# Side-chain swaps in a minibinder for gamma-glutamylcyclotransferase

Our target is gamma-glutamylcyclotransferase from Acetobacteraceae.

Target sequence: MADLYAAYGSNLQHAQMRQRCPGAEAAGALLLPGWRLVLRRFARIEPDPDASCPVGLWRVAPAHLATLDRLEGTPRVYERRRLALPDGGAAWIYIERLDRPGPPVPGYVERLRQGYRDFGLDPAPLDAAIARGG

Starting binder sequence: MSKEFKERAEKAAKKLVKKNGANIILQDILDYVDELVESGEIPLDPDDEEIQLLFVFAMMDYLNEQGYKVVEI

Predicted complex (target, then binder):
Amino acid sequence: MADLYAAYGSNLQHAQMRQRCPGAEAAGALLLPGWRLVLRRFARIEPDPDASCPVGLWRVAPAHLATLDRLEGTPRVYERRRLALPDGGAAWIYIERLDRPGPPVPGYVERLRQGYRDFGLDPAPLDAAIARGG
Amino acid sequence: MSKEFKERAEKAAKKLVKKNGANIILQDILDYVDELVESGEIPLDPDDEEIQLLFVFAMMDYLNEQGYKVVEI
């Protein structure tokens, strides 16, 4: 049975995700309530009952999750959690264990912009995260 | 983070590129730092995960600043 993975960072880019996880299928988008997009070196999300974070959904196989775990440095850097979705389903999501300050690495904002275009996401939460700085 | 710490991380990152080529993922950096700590090549406490991760992140920062796009989350 295919699992869902909710991306909020550079894996929103369809070309990148196809390269990393061949056979994964884009499965729509939604706003994840109770989480705020924060922009550090990379994207992270933090609990915030007054916020919502756009995510792109990917339908993934177990081998895809194993690949993503390696890319995300799981469990040492990002932990993988299962979160309820507002539509009643559930998805895997990666949560950064340590908050590291700093500006986004070179090119990262452009990669997020492309991912937002690929999934048709509202750019306002990304714009706000950029404006707050890292 | 001290200048010496950053310089050691830069040196380690250069060695990793030489060893692995340009396609470096986060797990490669984690594995290499474990190797360097275990051998004693870098003077980091093997029981202090936080200082080890700071070293990992310093290596990532260097690589990204040099234009290696493969380290990303």
């Amino acid at each position: 049975m295919a699992d869902l993975y909710a991306a909020y960072g550079s894996n929103l880019q369809h070309a990148q995700m196809r390269q990393r996880c061949p056979g994964a299928e884009a499965a729509g988008a939604l706003l994840l309530p109770g989480w705020r997009l924060v922009l550090r070196r990379f994207a992270r999300i933090e609990p915030d009952p007054d916020a919502s974070c756009p995510v792109g959904l990917w339908r993934v196989a177990p081998a895809h999750l194993a690949t993503l775990d390696r890319l995300e440095g799981t469990p040492r850097v990002y932990e993988r959690r299962r979160l309820a979705l507002p539509d009643g389903g559930a998805a895997w999501i990666y949560i950064e264990r340590l908050d590291r300050p700093g500006p986004p690495v070179p090119g990262y904002v452009e990669r997020l912009r492309q991912g937002y275009r690929d999934f048709g996401l509202d750019p306002a939460p990304l714009d706000a995260a950029i404006a707050r700085g890292g | 983070m001290s200048k010496e710490f950053k310089e050691r991380a830069e040196k380690a990152a250069k060695k990793l590129v030489k060893k692995n080529g340009a396609n470096i993922i986060l797990q490669d950096i984690l594995d290499y730092v474990d190797e360097l700590v275990e051998s004693g090549e870098i003077p980091l406490d093997p029981d202090d995960e936080e200082i080890q991760l700071l070293f990992v992140f310093a290596m990532m920062d260097y690589l990204n600043e040099q234009g290696y796009k493969v380290v990303e989350i």

Every structure here, and every gain, loss or lack of change, is a computational estimate rather than a measurement.

## N to M at position 64

We begin by swapping N to M at position 64, and the modelled interaction stays about the same. In the binder's third helix, N64 rests against the target's V105. Methionine keeps that contact and also reaches the target's F42, while binder D61 stops packing against target R41. The gain and loss may offset each other. The starting design remains our baseline, the best design so far.

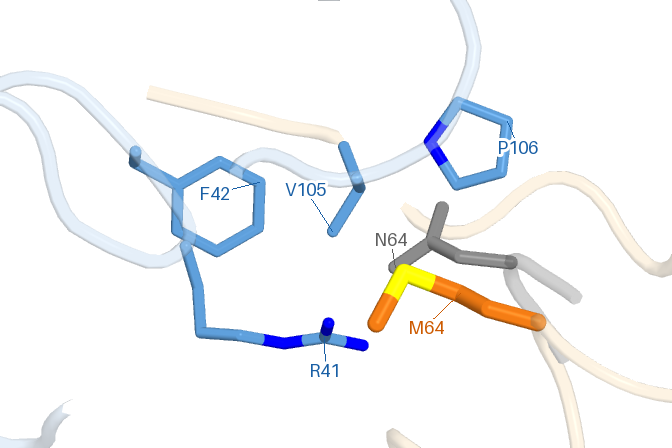
N to M at position 64, with the old side chain in gray, the new one in orange, and target residues R41, F42, V105 and P106 in blue. Each close-up shows one of several predicted models, with close polar atoms joined by dashes; the text counts only contacts that most of the models share.

## D to W at position 47 and F to L at position 57

This variant combines D to W at position 47 with F to L at position 57, and the modelled interaction gets weaker. D47, in a binder loop, has no lasting contact with the target, whereas F57, in the third helix, lies against target V77 and R100. The variant cannot be placed reliably on the target, so we have no new contacts to read, and we cannot separate the swaps.

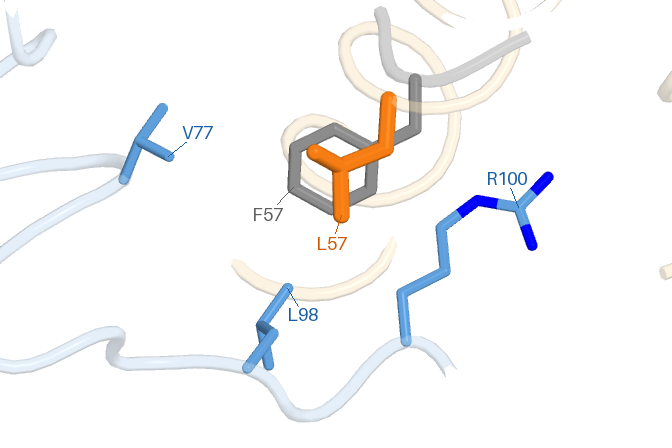
F to L at position 57, with target residues V77, L98 and R100.

## E to V at position 49

Swapping E to V at position 49 leaves the modelled interaction essentially unchanged. From the third helix, binder E49 forms salt bridges with target R76 and R97. Valine makes no persistent contact, and binder D61 again loses its packing on target R41. Those E49 salt bridges look attractive, but they appear dispensable here. The baseline stays.

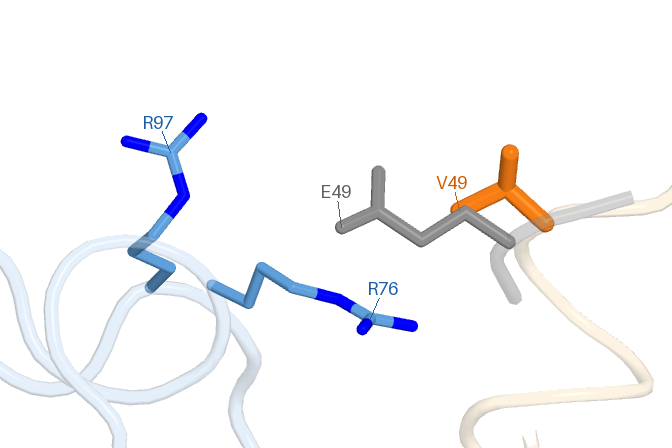
E to V at position 49, with target residues R76 and R97.

## N to F at position 64

With N to F at position 64, the modelled interaction holds about level. Like methionine, the ring adds target F42 to the existing V105 contact, while binder D61 no longer packs on target R41. Extra hydrophobic surface here seems to bring no net benefit, so we keep N64.

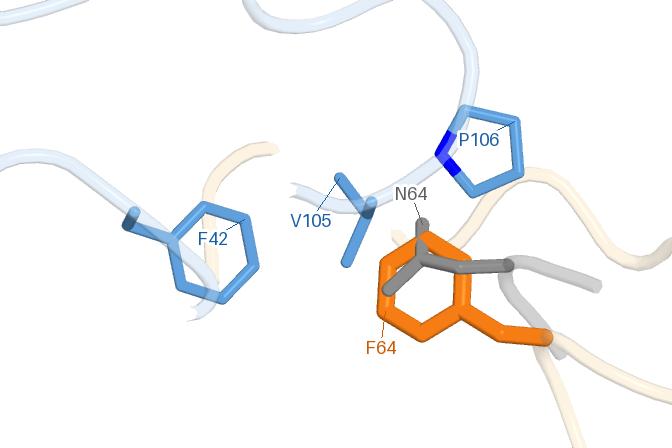
N to F at position 64, with target residues F42, V105 and P106.

## M to Q at position 60 and I to N at position 73

Now take M to Q at position 60 together with I to N at position 73: the modelled interaction gets much stronger. In the third helix, Q60 keeps methionine's contact with target F42 and adds a hydrogen bond to target R100.

At the binder's C-terminus, I73 packs against target F42, E72 and Y78, its backbone hydrogen bonding to S10 and Y108. N73 instead sits against target Y8 and Y78 and hydrogen bonds to Y8 and the backbone of A43, while its own backbone engages target S10, E72 and Y108. Elsewhere, binder D28 gains a salt bridge with target R70, and binder D61 loses its packing on R41.

Amides can satisfy polar groups that hydrophobic side chains cannot, which plausibly explains the gain, though we cannot divide the credit from this variant. Both swaps enter the baseline.

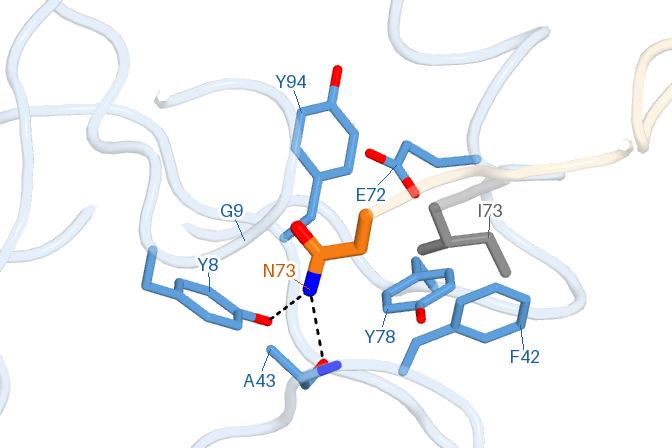
I to N at position 73, with target residues including Y8, F42, A43, E72 and Y78.

## N to M at position 73

The swap of N to M at position 73 weakens the modelled interaction. Methionine behaves much like the original isoleucine, touching target F42, E72 and Y78 and keeping backbone bonds to S10 and Y108. The hydrogen bonds to target Y8, A43 and E72 disappear, as does the bridge from binder E49 to target R76. Since Q60 is still present, this suggests that the asparagine matters in itself, and we retain it.

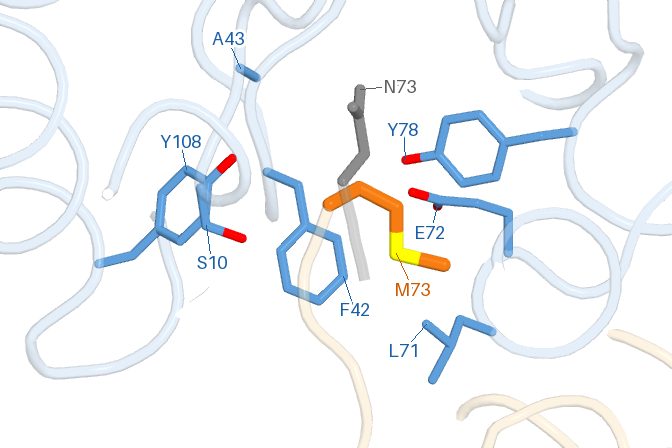
N to M at position 73, with target residues including S10, F42, A43, E72, Y78 and Y108.

## F to G at position 57 and E to K at position 72

Pair F to G at position 57 with E to K at position 72, and the modelled interaction becomes much weaker. Glycine gives up the ring's packing on target V77 and R100, leaving a backbone hydrogen bond to R100. In the binder's tail, lysine makes the contacts that glutamate makes in this baseline, with target S10 and F42.

Binder E50, L53 and L54 pick up packing contacts, but Q60 loses its hydrogen bond to target R100, and N73 its bond to target A43. Glycine may destabilize the helix, and lysine may be unwelcome near the target's arginines. Either could contribute, and neither goes forward.

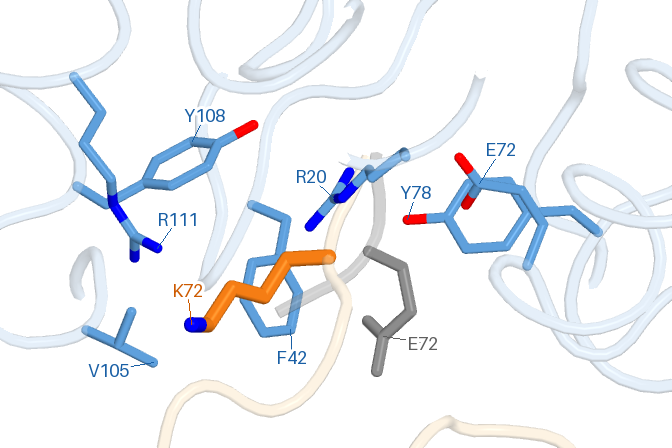
E to K at binder position 72, with target residues including R20, F42, Y108 and R111.

## F to V at position 57

On its own, F to V at position 57 makes little difference to the modelled interaction. Valine trades target V77 for R41 and stays against R100. Binder D61 regains its packing on R41, Q60 loses its hydrogen bond to R100, and binder K69 comes near the similarly charged target R111. The aromatic ring is apparently not essential, though it stays in the baseline.

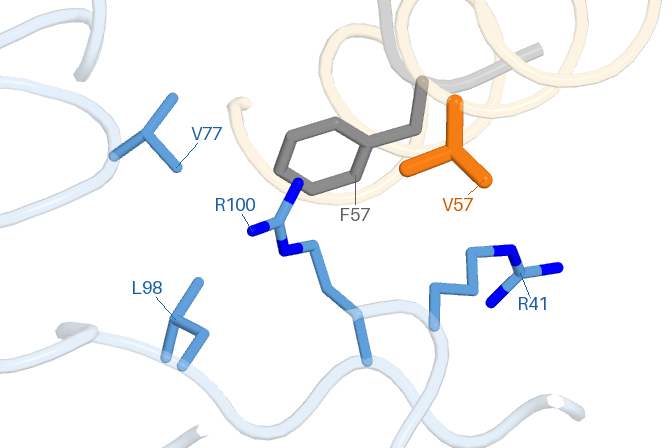
F to V at position 57, with target residues R41, V77, L98 and R100.

## N to Y at position 73

Changing N to Y at position 73 makes the modelled interaction far weaker. Tyrosine lies against target F42, E72, Y78 and Y108 and keeps backbone bonds to S10 and Y108, but it lacks asparagine's hydrogen bonds to Y8, A43 and E72. Binder N64 also leaves target V105. Taken with methionine, this suggests a site that prefers a compact polar group to added bulk. N73 stays.

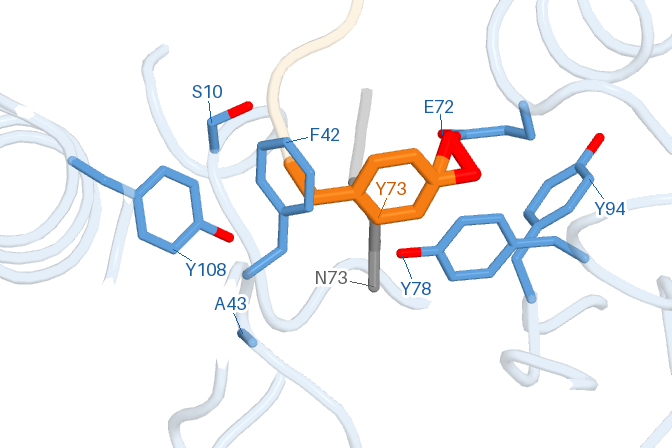
N to Y at position 73, with target residues including S10, F42, E72, Y78 and Y108.

## F to D at position 57

After F to D at position 57, the modelled interaction is about as strong as before. Aspartate loses the contact with target V77 but forms salt bridges with target R41 and R100. Binder Q60 switches its hydrogen bond from R100 to R41, binder E49 loses its bridge to R76, and binder K69 approaches target R111. Charge pairing seems able to substitute for ring packing without improving on it, so the baseline holds.

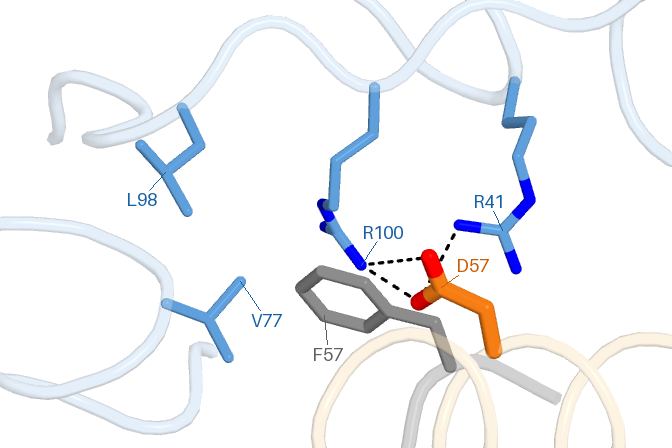
F to D at position 57, with target residues R41, V77, L98 and R100.

## L to Y at position 30 and N to F at position 64

Here L to Y at position 30 comes with N to F at position 64, and the modelled interaction weakens sharply. In the baseline, L30 on the binder's second helix nestles against target G73, R76 and V77, while N64 touches V105. No dependable bound arrangement emerges for the variant. Because F64 is neutral in the starting design, suspicion falls on the tyrosine, but that is an inference across different baselines. We keep neither.

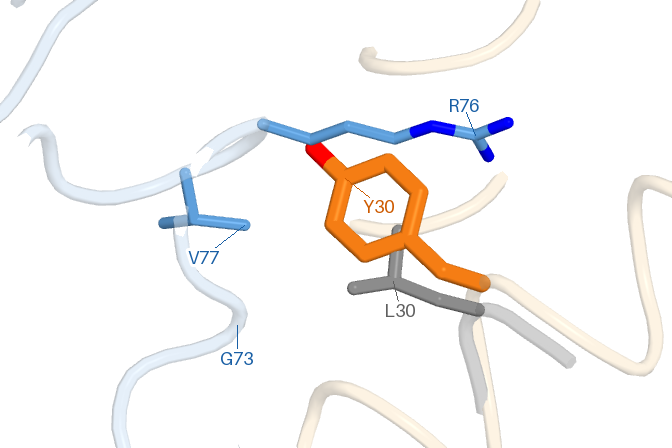
L to Y at position 30, with target residues G73, R76 and V77.

## E to W at position 49

With E to W at position 49, we see a much weaker modelled interaction. The salt bridges to target R76 and R97 go, and tryptophan finds no stable partner. Remember that valine sheds those bridges without penalty, so their loss is unlikely to be the whole story. This time binder Q27 and D28 also lose their polar links to target R70, and binder N73 loses its bond to the backbone of target S10. Perhaps the large ring shifts how the whole binder sits. E49 remains.

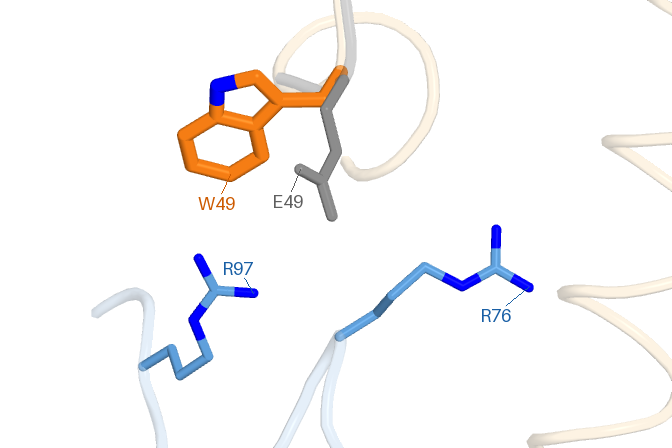
E to W at position 49, with target residues R76 and R97.

## L to Q at position 30 and V to I at position 70

Combining L to Q at position 30 with V to I at position 70 greatly weakens the modelled interaction. Binder L30 covers target G73, R76 and V77, whereas V70, in the tail, only grazes target F42. The variant's placement is too uncertain to give contacts. A polar amide may be a poor substitute for leucine on that patch, but the swaps are not separated, and both are set aside.

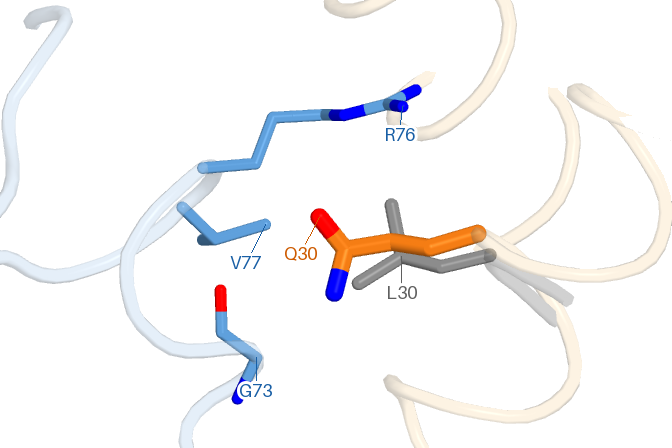
L to Q at position 30, with target residues G73, R76 and V77.

## F to W at position 57

Going from F to W at position 57 gives a weaker modelled interaction. Tryptophan exchanges target V77 for L98, stays against R100 and adds a backbone hydrogen bond to it. Farther away, binder E49 loses its bridge to target R76, N64 its contact with V105, and N73 its bond to the S10 backbone. Since the smaller valine and aspartate are tolerated, excess bulk is a reasonable explanation. We stay with F57.

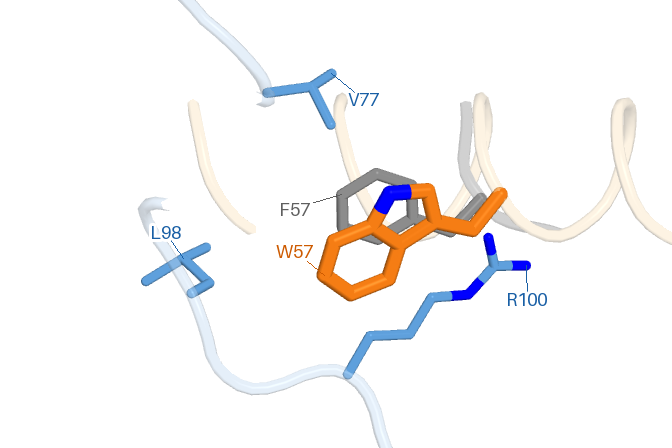
F to W at position 57, with target residues V77, L98 and R100.

## L to D at position 53

When we swap L to D at position 53, the modelled interaction weakens. This third-helix leucine only brushes target R76, V77 and L98, and aspartate gains a salt bridge with R76. Meanwhile, binder K69 packs against target R111, and the binder's E72 loses its backbone bond to target S10. The new bridge may not repay the cost of partly shielding a charge from water. The baseline keeps leucine.

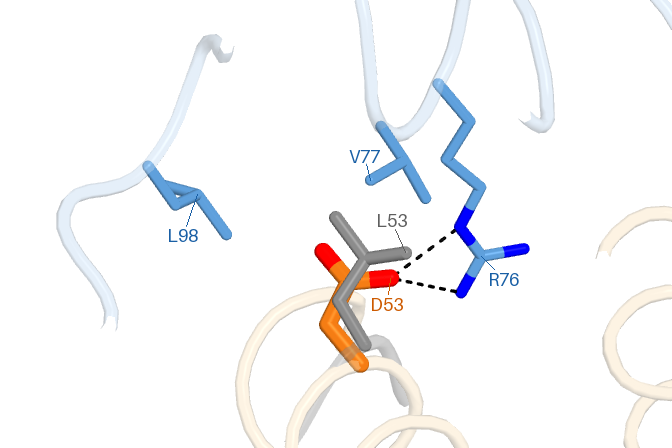
L to D at position 53, with target residues R76, V77 and L98.

## E to P at position 72

Swapping E to P at position 72 strengthens the modelled interaction. The binder's glutamate touches target F42 and hydrogen bonds to S10 through its backbone. Proline preserves that arrangement and adds packing against the target's own E72 and Y78, although binder K69 now lies near the positive target R111. Proline's ring restricts the backbone, so it may steady the tail as well as fill space. P72 joins the baseline.

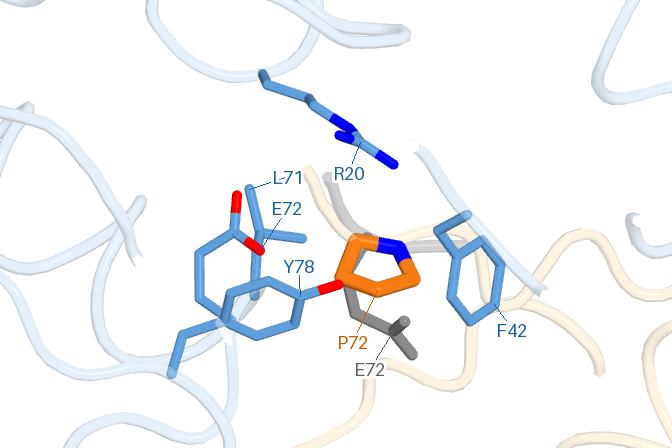
E to P at binder position 72, with target residues R20, F42, L71, E72 and Y78.

## P to Y at position 72

With P to Y at position 72, the modelled interaction gets weaker. Tyrosine retains the contacts with target S10 and F42 but loses those with target E72 and Y78. Next door, binder V71 loses its backbone bond to target R20 and its packing on F42 and Y108. That fits the idea that proline organizes its neighbors, and we keep it.

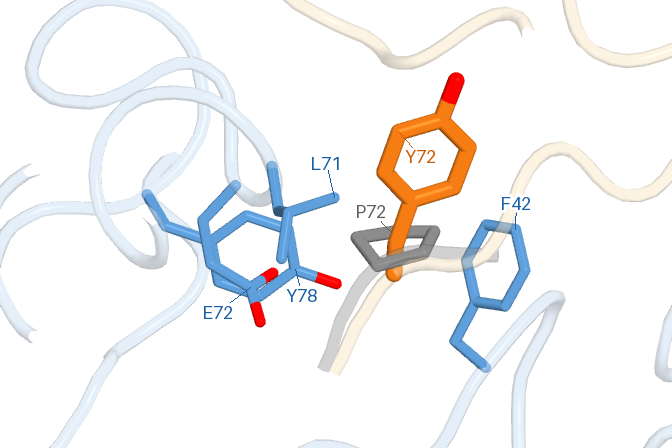
P to Y at binder position 72, with target residues F42, L71, E72 and Y78.

## L to F at position 30

The single swap of L to F at position 30 leaves the modelled interaction much weaker. Phenylalanine still touches target R76 and V77 but no longer G73, and binder L53 gains a contact with target L98. These modest changes do not fully explain so large a drop. Possibly a flat, rigid ring cannot fit this target loop as leucine does. L30 stays.

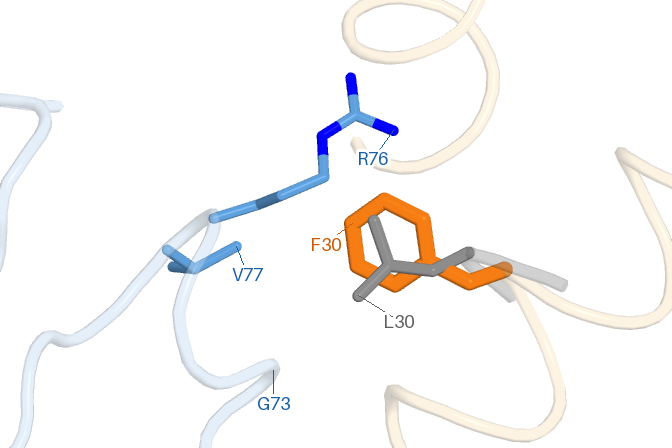
L to F at position 30, with target residues G73, R76 and V77.

## K to D at position 69

Change K to D at position 69, and the modelled interaction gets stronger. In the baseline, this tail lysine holds a positive charge close to target R111. Aspartate forms a salt bridge with that same arginine, so the likely explanation is that repulsion gives way to attraction. D69 enters the baseline.

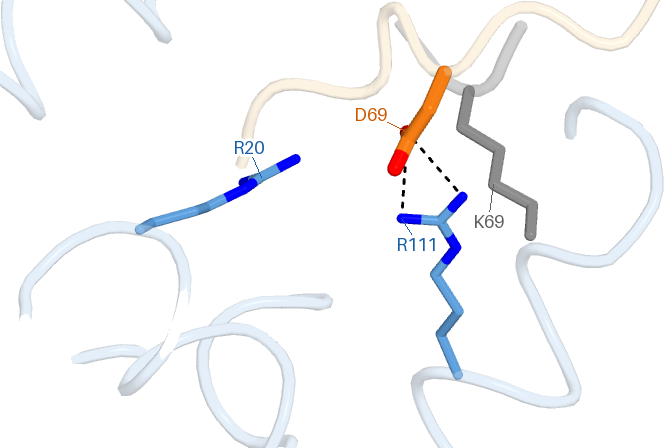
K to D at position 69, with target residues R20 and R111.

## The resulting design and what the target asks for

The best variant overall carries M to Q at position 60, K to D at position 69, E to P at position 72 and I to N at position 73. Its modelled interaction is much stronger than the starting design's, and its interface is predicted with confidence.

Final binder sequence: MSKEFKERAEKAAKKLVKKNGANIILQDILDYVDELVESGEIPLDPDDEEIQLLFVFAMQDYLNEQGYDVVPN

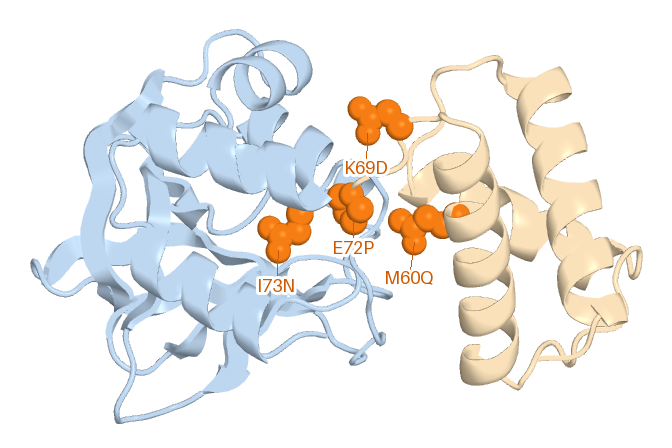
The whole final complex, with the target in pale blue, the binder in pale orange, and side chains that differ from the start as orange spheres.

So what do the predictions favor? In the binder's tail, they favor a small amide at position 73, where asparagine hydrogen bonds to target Y8 and A43. They favor proline at 72, against target F42, E72 and Y78, and a negative charge at 69, opposite target R111. Binder V71 adds packing on target F42, Y108 and R111.

On the second helix, they favor leucine at position 30, against target G73, R76 and V77; every variant that replaces it fares much worse. Nearby, binder I25, L26, Q27, D28 and D34 contact the target stretch from R70 to V77, though no swap tests them.

On the third helix, Q60 combines packing on target F42 with a hydrogen bond to R100, but its separate contribution is unknown. Binder D61 pairs with target R41 and R100. Other positions are more forgiving: 57 accepts phenylalanine, valine or aspartate, and in the starting design 49 accepts valine and 64 accepts methionine or phenylalanine.

The predictions argue against aromatic rings at position 30, tryptophan at 49 or 57, aspartate at 53, tyrosine at 72, and methionine or tyrosine at 73. Even on this arginine-rich surface, an added salt bridge is no guarantee of a stronger modelled interaction: the added acid that helps is the one that also removes a like-charge pairing.